Substitutions in a minibinder against a ProQ/FinO domain-containing protein

The target is a ProQ/FinO domain-containing protein from Gammaproteobacteria.

Target sequence: MATQEEKHQHHREARALLEGFWPEGFSFSAPKPLKIGITDDVVADAERRGLPFTREEIKAAVSLYAESYGYVLAMSAGLERFSLTGEVAGETTESDREWARVRLTWKRYRKARKEASEAEKNAKPPVSQSGA

Starting binder sequence: QSIEDMTLEELIPYALEYFKKYKKPLEKEMKSLREEAEKNPDSDGEIEVDIKELDEISKDMEEILKEYGQ

Folding the sequences together gives this model.
């Protein structure tokens, strides 16, 4: 189970790897839907270029990218999928976009629930409010 | 946009209604994604995220139903 510090480091590493070596295909500030099979394409290109990234590292980085709020937002409305070179390489489906909207709702719900829980802990002086 | 402005209390009924509408489609999609991932151990990172999030959403919806939906 990764700590919050480890999650932040993994995010920075994913951004550095993907934006650093494939800037035409990945932008964490302005994500676009990815081509189906993009991880295999990145792995193949890394091997061709002699880059020192394992499949596991690349897959983890792509997963963090696809997990991001900005990516899910892009998937909720974007009609086209893009290759690692930034070219159109497929389309999203209505099902993809509906799934993304469910994911956005859930990310917002989890954030709100976490904020409410933190506020409750900080505002919880003992016993002065019983019941109800 | 609209969900961004909701409080937790507003989000709970919205999330429950969303879950009721999409539960069966989500379960079908989850089965399909798990089958695809089993055939391709090096599956795309996006597919892996979809599987993980679908499972987490399903668990959270079960909690909400226990806590609020009766």

All structures and effects on binding described here are computed predictions, not measurements.

1. The first design carries L54A, and its predicted binding is on par with that of the reference, the best design so far, which here is the starting binder. Leu54, in the binder's second helix, rests against target Trp99, and the smaller alanine still reaches that ring. With a few contacts gained and lost elsewhere, the extra carbons of leucine appear to add little. Leu54 stays.

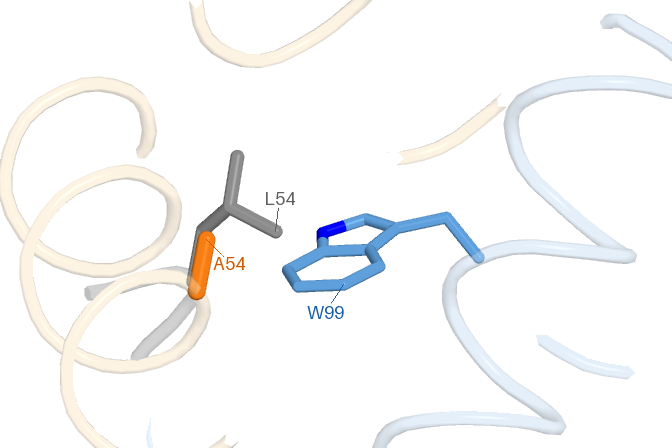
L54A beside target Trp99, with the old side chain in gray, the new one in orange and the target residue in blue. Each close-up shows one of several predicted models, with close polar atoms joined by dashes; the text goes by what most predictions agree on, which may be fewer bonds.

2. With I57V included, the binder is expected to track the reference closely. Ile57, in the second helix, touches target Trp99 and Trp106, whereas valine, one carbon shorter, reaches only Trp106. Binder Asp50 also loses Trp99, while binder Tyr22 gains it. A smaller branched, nonpolar side chain seems adequate here, but the reference is unchanged.

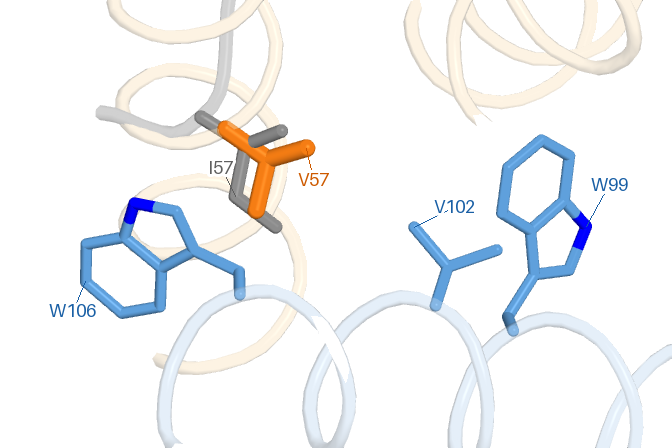
I57V with target Trp99, Val102 and Trp106.

3. The substitution is M61Y; set against the reference, it is predicted to outperform it. Both methionine and tyrosine at this second-helix position lie against target Trp106. New contacts appear along the binder's first helix, where Ile12, Tyr18 and Phe19 meet target Tyr109, Arg101 and Trp106, respectively. The rigid aromatic ring may both suit the tryptophan and help seat the neighboring helix. M61Y is carried forward.

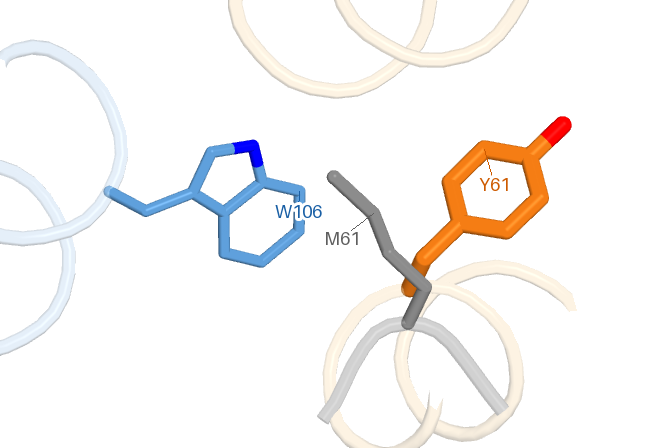
M61Y beside target Trp106.

4. Introduced into the reference, P41Q leaves modelled binding about the same. Pro41, in the loop between the binder's helices, makes a backbone hydrogen bond to target Lys59, while glutamine only grazes that residue. The bond therefore seems to matter little, as does the rigidity that proline gives the loop. Pro41 is retained.

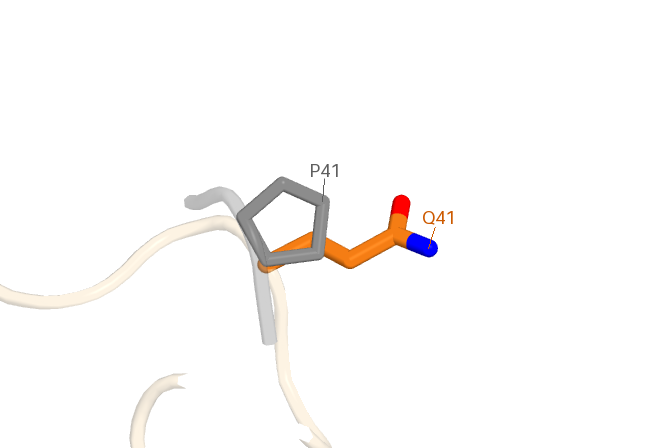
P41Q, with no target residue near enough to be drawn.

5. The G45A design is built from the reference and is predicted to be the stronger binder. Gly45, at the start of the second helix, offers only a backbone hydrogen bond to target Ser63. Alanine sets a methyl group against target Val62 and Ser63, although binder Asp44 loses its hydrogen bond to target Gly37. The gain plausibly comes from filling a small space and from alanine's greater preference for a helix. G45A joins the reference.

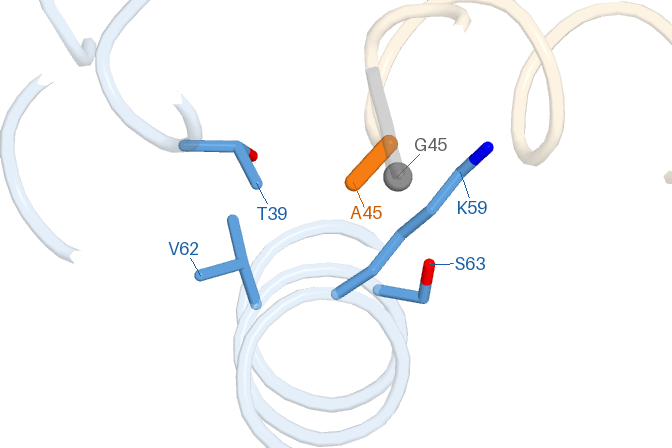
G45A among target Thr39, Lys59, Val62 and Ser63.

6. Comparing the E29K design with the reference, the two are expected to bind about equally. Glu29, in the first helix, makes only glancing contact with target Ser95, and lysine likewise just brushes Ser95 and Asp96. A positive charge near an aspartate might look helpful, but such a loose pairing is probably screened by water. The substitution is not kept.

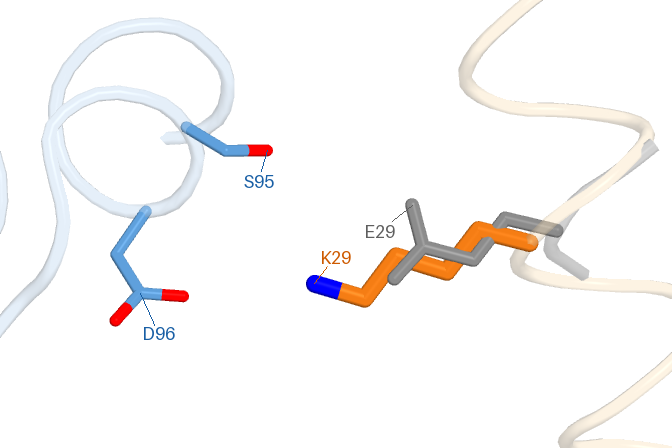
E29K near target Ser95 and Asp96.

7. The design assessed here is E46K+L54R, and its predicted binding is far weaker than that of the reference. In the reference's second helix, Glu46 forms a hydrogen bond to target Tyr71 and a salt bridge to target Arg81, and Leu54 leans on target Trp99. The altered binder cannot be placed reliably, so its contacts are unknown. Lysine may be repelled by Arg81, and arginine may bring a charge into a nonpolar site, but their effects cannot be separated. Both are dropped.

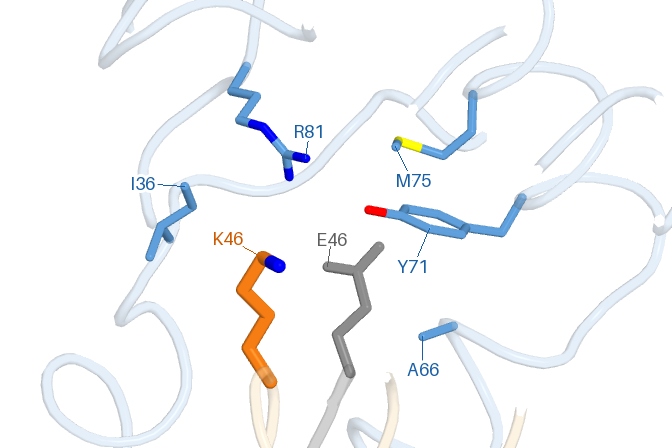
E46K with target Ile36, Ala66, Tyr71, Met75 and Arg81.

8. As long as it includes I57A, the binder is predicted to underperform the reference. Binder Ile57 now spans target Trp99, Arg103 and Trp106, and alanine keeps only Trp106. Valine also touches only Trp106 in design 2, on an earlier reference, yet is tolerated, so the contact partners alone do not explain the loss. A lone methyl group probably leaves too much space unfilled beside the tryptophans. Ile57 stays.

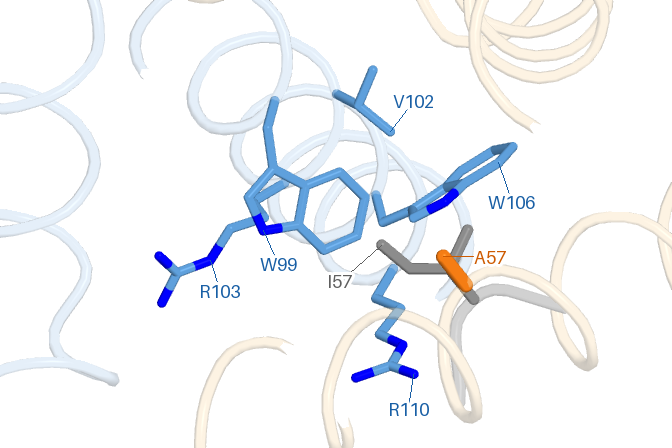
I57A with target Trp99, Val102, Arg103, Trp106 and Arg110.

9. For I57Y, the computed standing against the reference is roughly a match. Tyrosine keeps the contacts with target Trp99, Arg103 and Trp106 and extends to target Arg110, which also gains a salt bridge from binder Glu56. Taken with valine and alanine, this suggests that position 57 needs a minimum of nonpolar bulk, beyond which size brings little. The reference is unchanged.

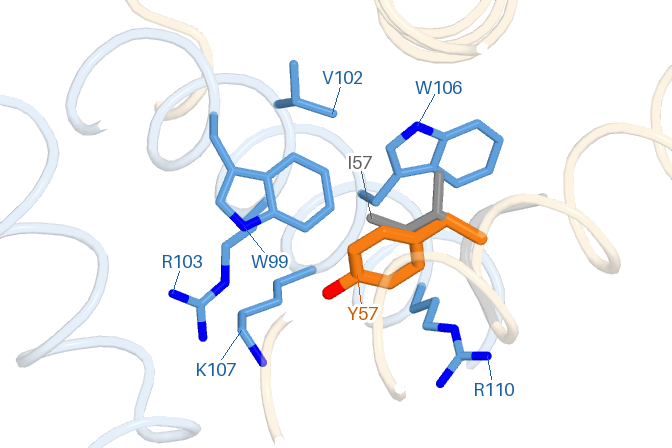
I57Y among target residues including Trp99, Arg103, Trp106 and Arg110.

10. Built into the reference, F19E+I57M greatly loosens predicted binding. Phe19, in the first helix, lies against target Val102 and Trp106, whereas glutamate holds no lasting contact. Nearby, binder Tyr14 and Tyr18 lose target Thr105 and Arg101. Binder Met57 still reaches both target tryptophans, so a charge replacing a ring on a nonpolar surface is the likelier cause, although this design does not isolate it. Neither substitution is kept.

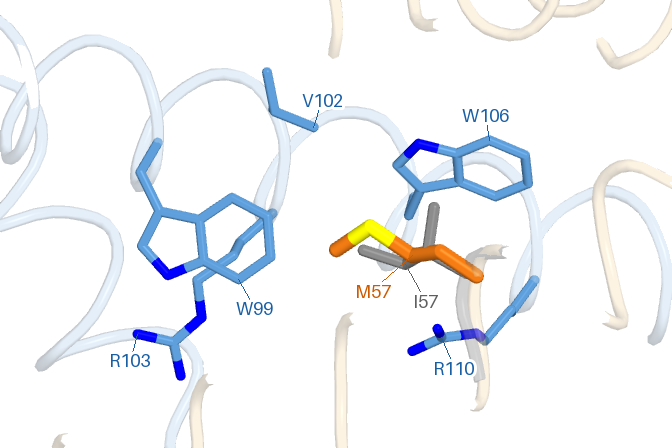
I57M with target Trp99, Val102, Arg103, Trp106 and Arg110.

11. The L54F design derives from the reference and is by far the stronger binder in the predictions. The partner of binder position 54 is still target Trp99, and in the loop, binder Asp44 gains contact with target Gly37 and a hydrogen bond to the backbone of target Thr39. Since alanine and leucine perform alike here, the benefit probably comes from the broad aromatic surface that phenylalanine offers the tryptophan. L54F is carried forward.

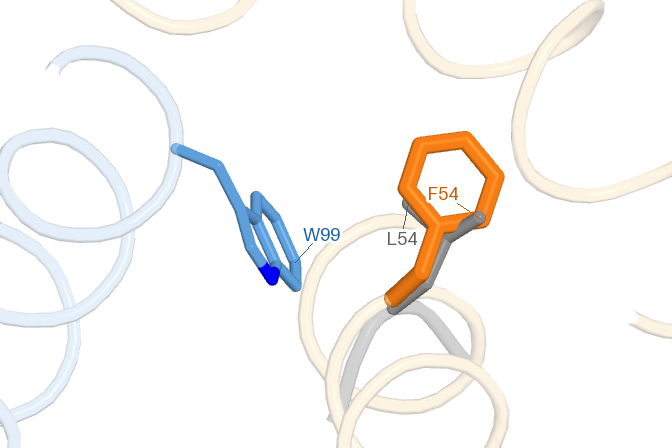
L54F beside target Trp99.

12. Between the I3M+E46M design and the reference, computed binding is about the same. In the binder's N-terminal loop, Met3 keeps target Leu104 and Arg108 and adds Thr105. Binder Met46 gives up the polar links to target Tyr71 and Arg81 and settles against target Leu34 and Ile38. Nonpolar packing may substitute for the salt bridge, or the two substitutions may offset each other. Neither is adopted.

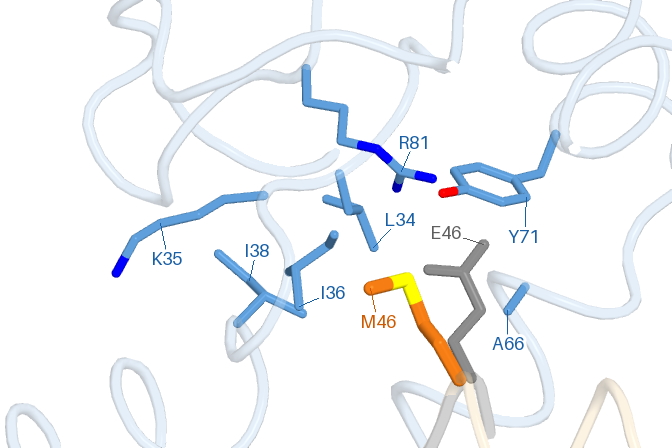
E46M among target residues including Leu34, Ile38, Tyr71 and Arg81.

13. The design under assessment carries A15M, and its modelled binding is level with that of the reference. Ala15, in the first helix, touches target Trp106, and methionine reaches target Tyr109 as well. Binder Leu11 also gains Tyr109, while binder Leu8 loses target Ala112. The site seems to have room for a longer side chain without rewarding it, and Ala15 remains.

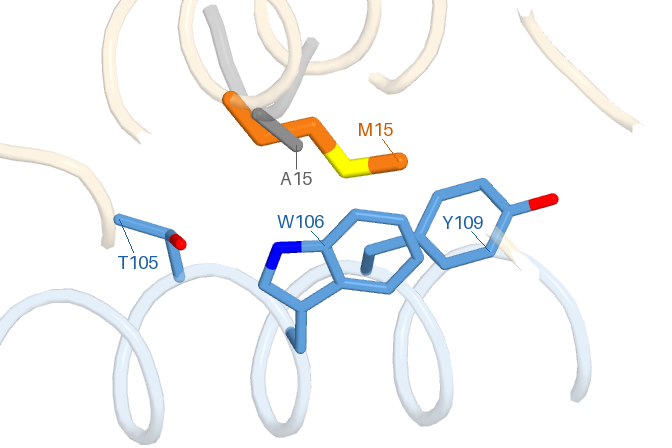
A15M with target Thr105, Trp106 and Tyr109.

14. With F19H in place, the binder is expected to fall short of the reference. Both rings at binder position 19 contact target Trp106, so no lost partner accounts for the difference. Histidine is smaller and more polar than phenylalanine and probably covers the tryptophan less well. A need for nonpolar surface here would also fit the glutamate-containing design 10. Phe19 stays.

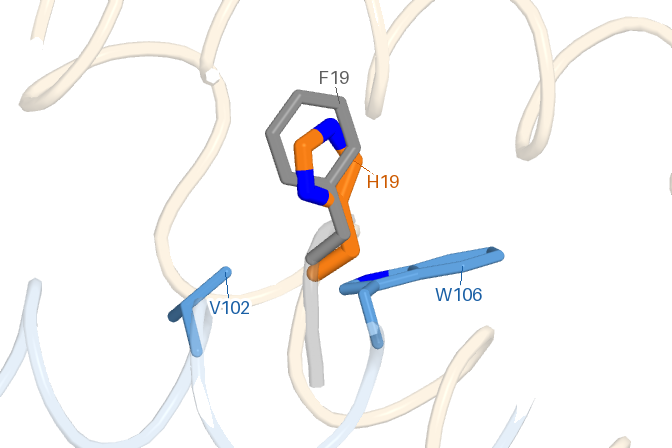
F19H beside target Val102 and Trp106.

15. The substitution set is Y22N+I64L; in predicted standing, it surpasses the reference. In the first helix, Tyr22 touches target Glu98, whereas Asn22 touches target Val102. Glu98 now takes a hydrogen bond from binder Tyr18 and a salt bridge from binder Lys21, perhaps because the smaller residue makes room. In the second helix, Leu64 keeps isoleucine's contacts with target Trp106 and Tyr109, although its different branching may fit better. Neither substitution can be credited alone, and both are carried forward.

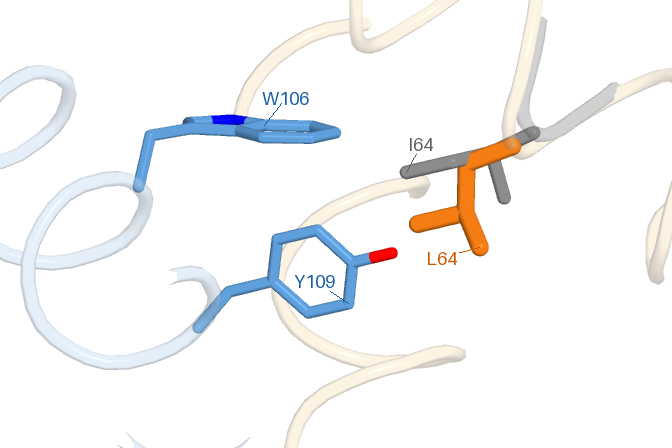
I64L beside target Trp106 and Tyr109.

16. Added to the reference, L11V+D60V roughly preserves predicted binding. In the first helix, Val11 keeps leucine's contact with target Arg108 and adds target Tyr109. In the second, Val60 stays on target Trp106 and also gains Tyr109, but lacks aspartate's salt bridge to target Arg110. Binder Glu4 exchanges its salt bridge to Arg108 for a backbone hydrogen bond. The added packing may balance the lost charge pairs, and the reference is unchanged.

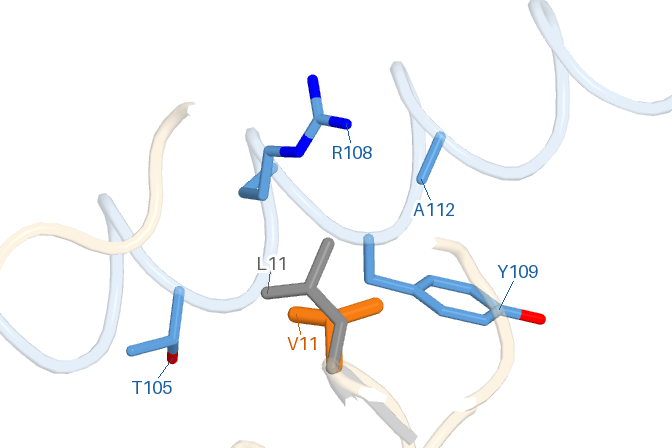
L11V with target Thr105, Arg108, Tyr109 and Ala112.

The best of the series is design 15, which differs from the start by Y22N+G45A+L54F+M61Y+I64L. It is predicted to bind far better than the starting binder, and its interface is modelled with confidence.

Final binder sequence: QSIEDMTLEELIPYALEYFKKNKKPLEKEMKSLREEAEKNPDSDAEIEVDIKEFDEISKDYEELLKEYGQ

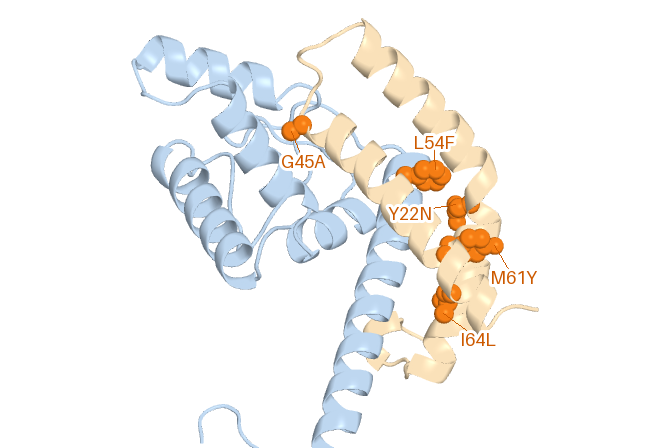
The whole final complex, with the target in pale blue, the binder in pale orange and the side chains that differ from the start as orange spheres.

The predictions favor a binder that covers target Trp99 and Trp106 with aromatic and other nonpolar side chains. On the binder, this means phenylalanine at 54 against Trp99, and tyrosine at 61 and phenylalanine at 19 against Trp106. Position 57 lies by both tryptophans and appears to need at least the bulk of valine. At 45, alanine is preferred to glycine against target Val62 and Ser63. Asn22 and Leu64 are favored as a pair, the first touching target Val102 and the second Trp106 and Tyr109.

Around this core, the final model pairs binder Glu4, Glu46, Glu48, Asp50, Glu53 and Asp60 with the target's arginines and lysine, and binder Lys21 and Lys52 with its glutamates. Most of these pairs are not varied directly, and those at 46 and 60 can be traded for nonpolar contacts, at least alongside a second substitution. Extra bulk at binder positions 15 and 57 brings no predicted gain, nor do the peripheral changes at 29 and 41. The predictions disfavor alanine at 57, a polar side chain at 19, and positive charges placed together at 46 and 54.